User: An arginine stands out on one strand of cytidine deaminase, the only positive side chain in a site rich in glutamate and alanine. What does an antibody Fv need to bind there?

The target: MAETEPAETASDEELLELARAARTGAYAPYSSFRVGAALGTADGRVFTGANVENASMPAGVCAERVAVPQAIMAGATELMVIAVAGDGDGPCLPCGICRQVLYEFSPALRVLATGVSGATAEFVLEHDLLPNAFGPADLR

The starting Fv: VH: EVQLQESGPSLVKPSQTLSLTCSVTGDSVSSKSNSWIRKFPGNKLEYMGYINKGGFTFYHPSLKSRISITRDTSKNQYYLQLNSVTTEDTATYYCARISFDYWGQGTSVTVSS VL: DIVLTQSPATLSVTPGDSVSLSCRASQSTLRQLHWYQQKSHESPRLLIKYAILRVSGIPSRFSGSGSGTDFTLSINSVETEDFGMYFCQQIQNDPTTFGGGTKLEIK

Modelled complex:
């Protein structure tokens, strides 16, 4: 049940543009590589994030891992599409940790990846990015 | 092209029930969520509620005790019923698919003795 | 409910002026904020989604900015067809709510 605006998921183009805009919020003094993410939920909301690096690199947080908790805490229960935009020339794919975090909530999630060239690639998480993944069903 | 059109009475007496119809053309009434919004004198907008694809409804808490939103797929229409109206319910009523920016023309309803 | 306060209530300008309309939320809406225009005798028209995304077909003189609680709609070089009411809407929390509006009128 939706507790918010009864809407359709934001369009792919809207998500890509919001992901690009989100990069400006990154804290990336060590790599100088910014990543933005825009996560569209079924109720039409969009949750954005940007990477926040840390001098202890394992403590850094990817853009996707900034966006997902905001959606969950807001009660947006159905994650539909995430766009990821990096500072590299080509599509910026989620890292392995982010793929697992996304899988926890939406194995069928569509992932849109882009870079500064504007080239865009689309994936289905459980099929293309994390096949045969360990997930909640494995802990029953 | 999707079009929405409100119809119903322009004058309703206090304590009566306001009943409005939204006729949808160009798409099925059940393919998207459909909303009712009203604009009061003085230009204040209030979101009243919706009925979603599956038939589930949401109502603004201030209206919950007296509002009902329903639909009829065979007529491709959805409806607003607002019970026990007062002069404070005087407004222009819109049916809308807000997420797609499809709005009806609006229908003016006056609640007066 | 999240209260949206728009200011100024009325803004009188000459065509060609550039203006900024404010919307302030009582609590954070992240970027879950939309802007609408409503001209006399017309239905609302969506201008900006998610605080910053101009809807297809909206002239480039319209732009949105802000996040959290403070949002701005900017109109560069107002044209005569731009006069009317402007509303912000938050979709962060149920119920969705609208601001009280800013009337843009000819000086």
């Amino acid at each position: 049940m939706a507790e918010t605006e009864p809407a359709e998921t934001a369009s792919d183009e809207e998500l890509l543009e919001l992901a690009r805009a989100a990069r400006t919020g990154a804290y990336a003094p060590y790599s100088s590589f910014r990543v933005g993410a825009a996560l569209g939920t079924a109720d039409g909301r969009v949750f954005t994030g940007a990477n926040v690096e840390n001098a202890s690199m394992p403590a850094g947080v990817c853009a996707e891992r900034v966006a997902v908790p905001q959606a969950i805490m807001a009660g947006a229960t159905e994650l539909m599409v995430i766009a990821v935009a990096g500072d590299g020339d080509g599509p910026c794919l989620p890292c392995g940790i982010c793929r697992q975090v996304l899988y926890e909530f939406s194995p069928a999630l569509r992932v849109l990846a882009t870079g500064v060239s504007g080239a865009t690639a689309e994936f289905v998480l459980e099929h293309d990015l994390l096949p045969n993944a360990f997930g909640p069903a494995d802990l029953r | 092209e999707v079009q929405l059109q409100e119809s119903g009475p322009s004058l309703v007496k206090p304590s009566q029930t306001l009943s409005l119809t939204c006729s949808v053309t160009g798409d099925s009434v059940s393919s998207k969520s459909n909303s009712w919004i009203r604009k009061f004198p003085g230009n204040k907008l209030e979101y009243m509620g919706y009925i979603n694809k599956g038939g589930f409804t949401f109502y603004h808490p201030s209206l919950k005790s007296r509002i009902s939103i329903t639909r009829d797929t065979s007529k491709n229409q959805y409806y607003l019923q607002l019970n026990s109206v007062t002069t404070e319910d005087t407004a222009t009523y819109y049916c809308a698919r807000i997420s797609f920016d499809y709005w009806g023309q609006g229908t003016s309803v006056t609640v007066s003795s | 409910d999240i209260v949206l306060t728009q200011s100024p209530a009325t803004l009188s300008v000459t065509p060609g002026d550039s203006v900024s309309l404010s919307c302030r939320a009582s609590q954070s809406t992240l970027r879950q904020l939309h802007w609408y225009q409503q001209k006399s005798h017309e239905s609302p028209r969506l201008l900006i989604k998610y605080a910053i995304l101009r809807v297809s077909g909206i002239p480039s003189r319209f732009s949105g900015s802000g996040s959290g609680t403070d949002f701005t709609l900017s109109i560069n070089s107002v044209e005569t067809e731009d006069f009317g009411m402007y509303f912000c809407q938050q979709i962060q929390n149920d119920p969705t709510t609208f601001g009280g509006g800013t009337k843009l009128e000819i000086k």

Expert: Every structure and effect on binding described here is computed, not measured. Numbering is sequential along each chain; antibody residues carry VH or VL, and the rest are the target's.

That arginine, Arg45, lies against VL Gln32 and VL Tyr50. VL also covers a helix bearing Glu14 and Leu18, while VH meets the loop from Pro6 to Glu8. Each mutant is built on and compared with the reference, the best design so far.

User: What does VL arginine 31 to phenylalanine do?

Expert: It is predicted to improve binding greatly, and becomes the reference. The arginine has no stable partner, whereas the ring settles against Leu18, Ala21, Ala22 and Thr48, probably burying a largely nonpolar patch. Elsewhere, VL Leu30 reaches Gln70, while VL Lys49 loses its packing with Glu14, as does VL Tyr50 with Arg45.

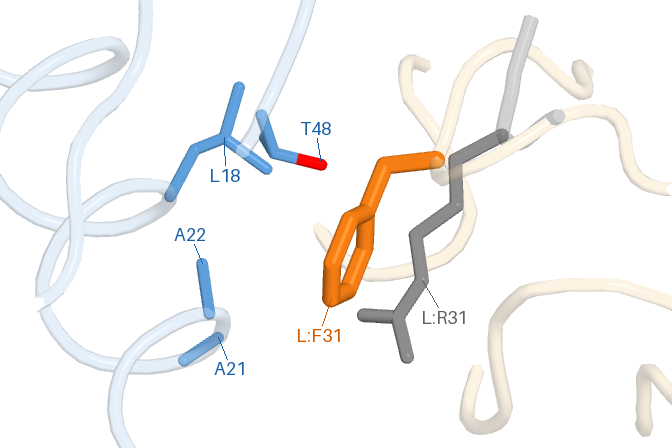
VL arginine 31 to phenylalanine, with the old side chain gray, the new one orange, and target Leu18, Ala21, Ala22 and Thr48 blue. These views use one predicted model apiece and draw its polar contacts as dashes; some don't hold up in repeat predictions, and the text doesn't count them.

User: And VH serine 99 to threonine, VH tyrosine 102 to histidine and VL leucine 53 to aspartate?

Expert: Computed binding goes down sharply. In the reference, VH Ser99 grazes Ala7 and Glu8, VH Tyr102 has no lasting contact, and VL Leu53 rests on Glu14, Glu17 and Leu18. The mutant cannot be placed reliably. Those glutamates may repel an aspartate, but that mutation is not isolated.

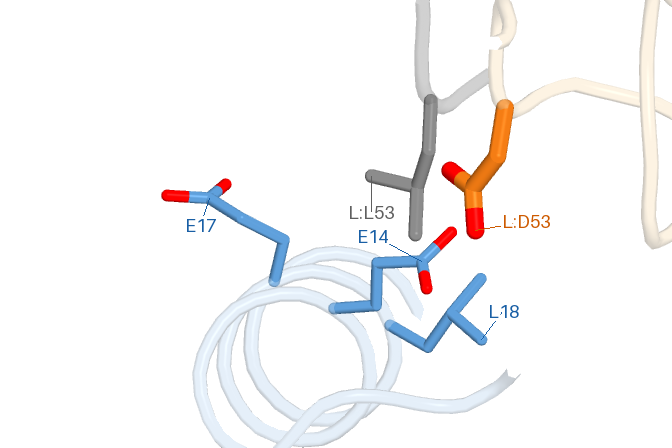
VL leucine 53 to aspartate, with target Glu14, Glu17 and Leu18.

User: What about VL leucine 30 to lysine with VL glutamine 92 to asparagine?

Expert: The pair is expected to hurt badly. VL Leu30 lies against Phe47 and Gln70, and the VL Gln92 backbone hydrogen-bonds to Arg45; after mutation, no dependable arrangement emerges. Trading a nonpolar contact for a charge could be costly, though either change may contribute.

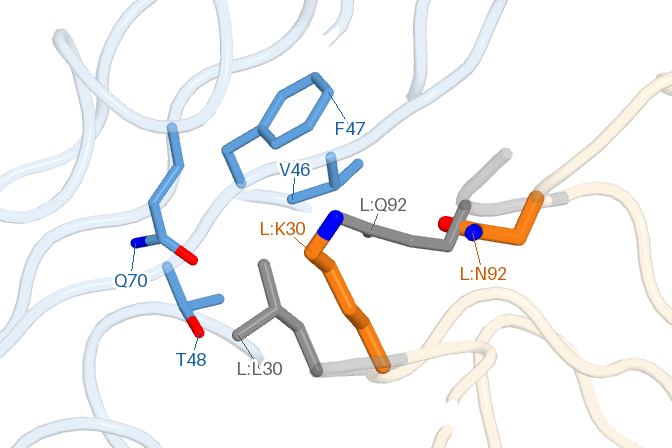
VL leucine 30 to lysine and glutamine 92 to asparagine, with target Phe47 and Gln70.

User: VL glutamine 32 to tyrosine with VL tyrosine 50 to valine?

Expert: This is expected to be a far weaker binder. Both original residues touch Val46 and hydrogen-bond to the strand's backbone, VL Gln32 at Val46 and VL Tyr50 at Gly44. The mutant's position is uncertain, plausibly because those bonds depend on side-chain length and polarity.

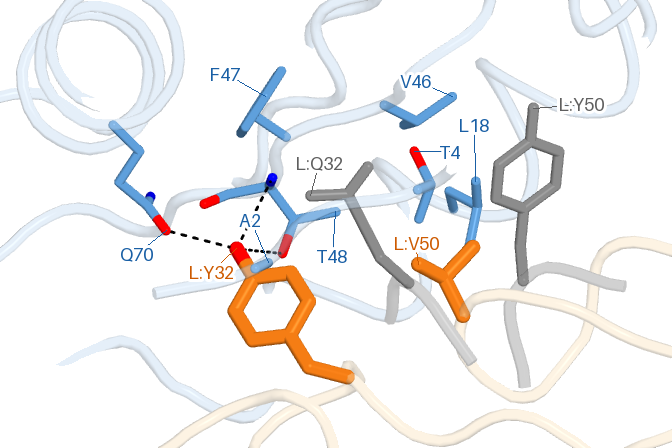
VL glutamine 32 to tyrosine and tyrosine 50 to valine, with target Leu18, Val46 and Phe47.

User: How does VH phenylalanine 100 to leucine fare?

Expert: Computed binding holds about level, so the reference stays. The ring's contact with Glu8 disappears and leucine finds no steady replacement, but VH Lys32 now lies against Glu8. The ring seems dispensable.

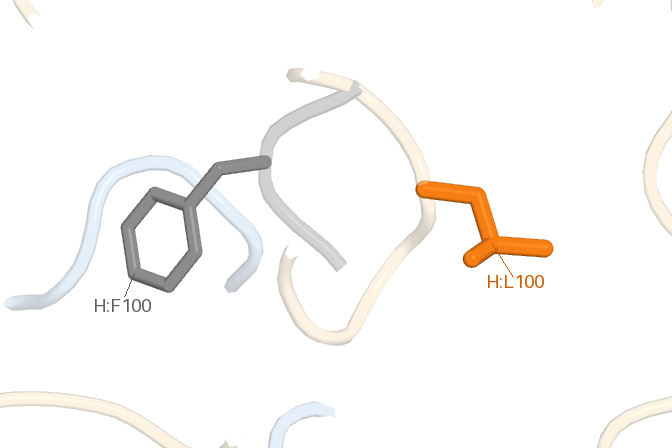
VH phenylalanine 100 to leucine, with the old binder overlaid on the new pose.

User: And VL tyrosine 50 to leucine alone?

Expert: It is predicted to impair binding severely. Tyrosine fits against Ala10, Leu18 and Val46 while bonding to the Gly44 backbone; leucine yields no trustworthy complex. Hydrophobicity alone apparently cannot replace the ring and its hydroxyl.

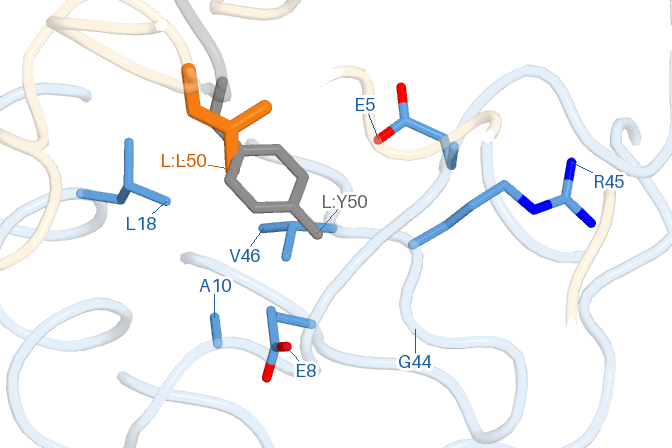
VL tyrosine 50 to leucine, with target Ala10, Leu18, Gly44 and Val46.

User: What about VH serine 99 to glutamine with VH phenylalanine 100 to methionine?

Expert: Together they are expected to help, and both enter the reference. Where serine only brushes Ala7 and Glu8, glutamine hydrogen-bonds to the Asp43 backbone. Methionine gives up the ring's Glu8 contact and skims Ala7. Glutamine's longer reach may matter, but the two effects cannot be separated.

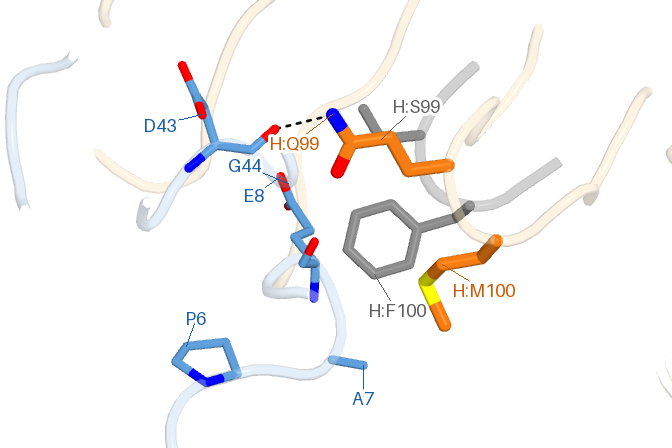
VH serine 99 to glutamine and phenylalanine 100 to methionine, with target Ala7, Glu8 and Asp43.

User: VL phenylalanine 31 to tryptophan with VL tyrosine 50 to tryptophan?

Expert: Computed binding goes down steeply. The original rings both lean on Leu18, and the mutant has no clear placement. Two larger rings might crowd this shared surface, and tryptophan lacks the hydroxyl that presumably reaches Gly44.

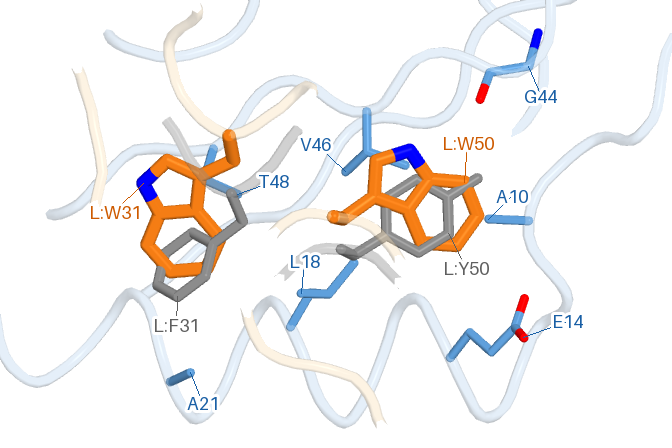
VL phenylalanine 31 and tyrosine 50, each to tryptophan, with target Leu18, Ala21, Gly44 and Val46.

User: And VH glutamine 99 to methionine with VL isoleucine 52 to tyrosine?

Expert: A much weaker binder is expected. The reference has VH Gln99 bonded to Asp43 and VL Ile52 against Leu18, but the mutant's contacts are unresolved. Methionine cannot donate that hydrogen bond, and tyrosine may be too bulky; either could explain the drop.

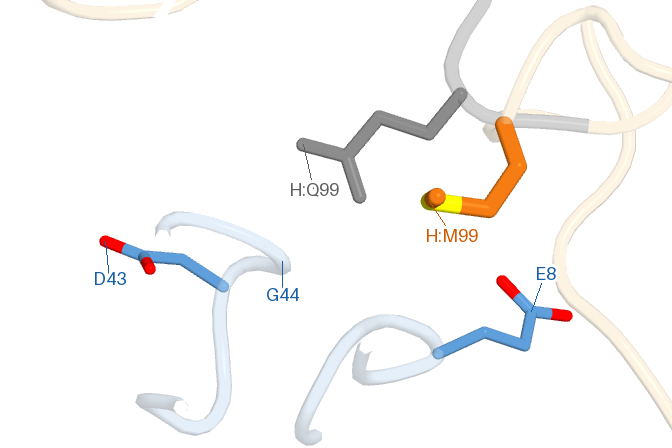
VH glutamine 99 to methionine, with target Glu8, Asp43 and Gly44.

User: What of VH lysine 32 to proline, VL leucine 30 to phenylalanine and VL asparagine 93 to aspartate?

Expert: These are predicted to impair binding greatly. Proline loses the lysine's Glu8 contact, phenylalanine grazes Thr48 instead of covering Phe47 and Gln70, and aspartate drops a faint touch on Arg45. The Fv shifts, and Arg45 also loses VL Ile91 and its bond to VL Gln92. The cost may lie in that wider displacement, which cannot be pinned on one mutation.

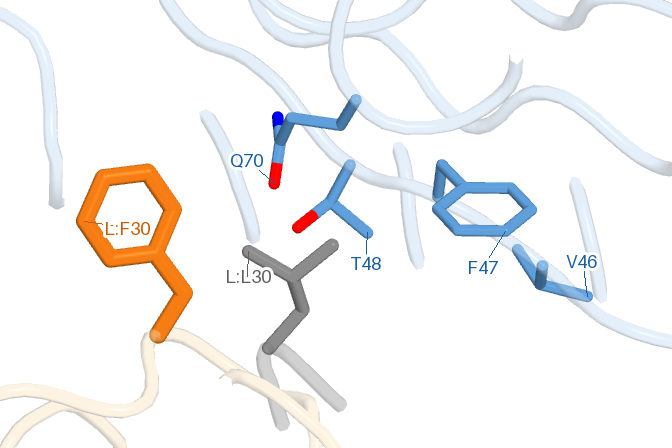
VL leucine 30 to phenylalanine, with target Phe47, Thr48 and Gln70.

User: VL glutamine 92 to tyrosine?

Expert: It is expected to hurt a great deal. Yet the backbone bond to Arg45 persists and the ring adds packing against Phe47, so the contacts do not explain the result.

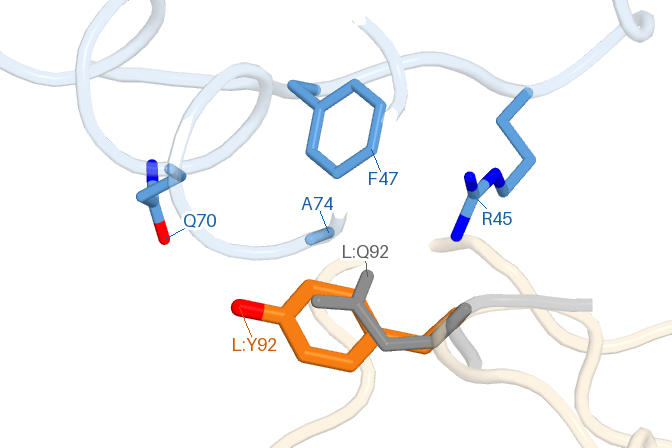
VL glutamine 92 to tyrosine, with target Arg45, Phe47, Gln70 and Ala74.

User: How about VH serine 33 to glycine with VL phenylalanine 31 to leucine?

Expert: Computed binding goes down. The VH Ser33 backbone bond to Glu8 fades to a light touch, and leucine keeps Thr48 but leaves Leu18, Ala21 and Ala22. The Fv moves, bringing VH Ile98 against Glu8 while parting VH Gln99 from Asp43 and VL Leu30 from Gln70; VL Gln32 stops packing against Val46. Leucine may be too small to span the patch, though the glycine could also contribute.

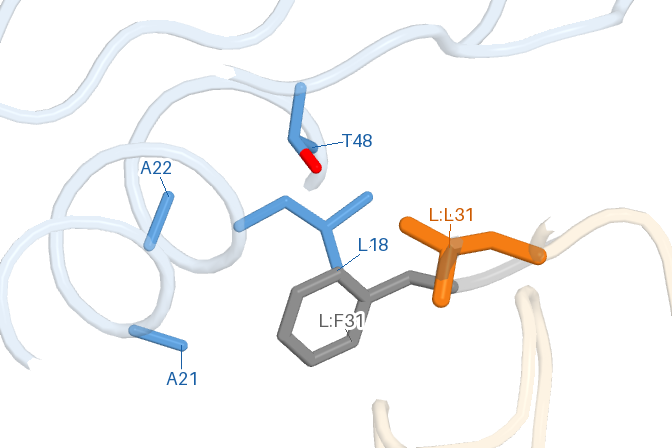
VL phenylalanine 31 to leucine, with target Leu18, Ala21, Ala22 and Thr48.

User: And VH lysine 53 to arginine, VH methionine 100 to leucine and VL aspartate 94 to leucine?

Expert: This mutant is expected to be a stronger binder and becomes the reference. Neither the lysine nor the aspartate has a stable contact, whereas arginine lies along Glu5 and bonds to its backbone, and VL Leu94 brushes Arg45. VH Leu100 loses the faint Ala7 contact, and VH Gln99 switches from the backbone of Asp43 to that of Glu8. Arginine plausibly suits this acidic loop, but the credit belongs to the set.

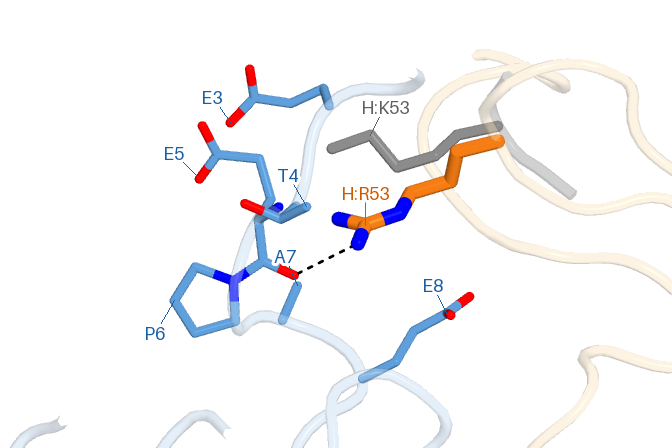
VH lysine 53 to arginine, with target Glu3, Glu5 and Glu8.

User: What about VH isoleucine 98 to arginine, VL leucine 53 to isoleucine and VL glutamine 92 to tyrosine?

Expert: Computed binding is essentially unchanged, and the reference stands. Arginine still only grazes Glu8, now with Asp43, and VL Ile53 keeps Glu14, Glu17 and Leu18. Tyrosine again retains the Arg45 bond and adds Phe47, while VH Asn52 gains Glu3. The companion mutations or the newer reference may offset the tyrosine's earlier cost.

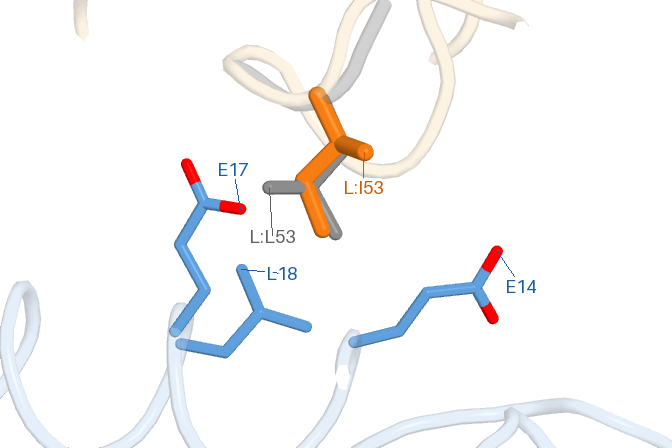
VL leucine 53 to isoleucine, with target Glu14, Glu17 and Leu18.

User: Which design is best overall?

Expert: The current reference, with VH Arg53, Gln99 and Leu100 and VL Phe31 and Leu94, is expected to be a far stronger binder than the start.

Its sequence: VH: EVQLQESGPSLVKPSQTLSLTCSVTGDSVSSKSNSWIRKFPGNKLEYMGYINRGGFTFYHPSLKSRISITRDTSKNQYYLQLNSVTTEDTATYYCARIQLDYWGQGTSVTVSS VL: DIVLTQSPATLSVTPGDSVSLSCRASQSTLFQLHWYQQKSHESPRLLIKYAILRVSGIPSRFSGSGSGTDFTLSINSVETEDFGMYFCQQIQNLPTTFGGGTKLEIK

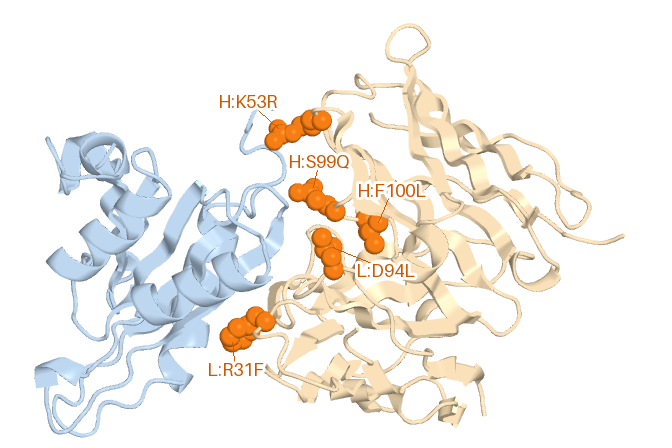
The whole final complex, target pale blue and binder pale orange, with side chains that differ from the start as orange spheres.

User: So what does this target want?

Expert: The predictions favor nonpolar cover around Leu18, combined with hydrogen bonds to the target's backbone. The clearest cases are phenylalanine at VL 31, spanning helix and strand, and tyrosine at VL 50, reaching Gly44. Around them, with support only from combined mutations, they favor aliphatic side chains at VL 30, 52 and 53, glutamine at VL 32, and hydrogen-bonding VH Ser33, Arg53 and Gln99 along the acidic loop. VL Lys49 pairs with Glu14, the VL Gln92 backbone holds Arg45, and VH 100 needs no ring.

They argue against replacing VL Tyr50 and, less certainly, against lysine at VL 30, aspartate at VL 53 or bulkier rings around Leu18. Tyrosine at VL 92 shows that an added contact need not improve predicted binding.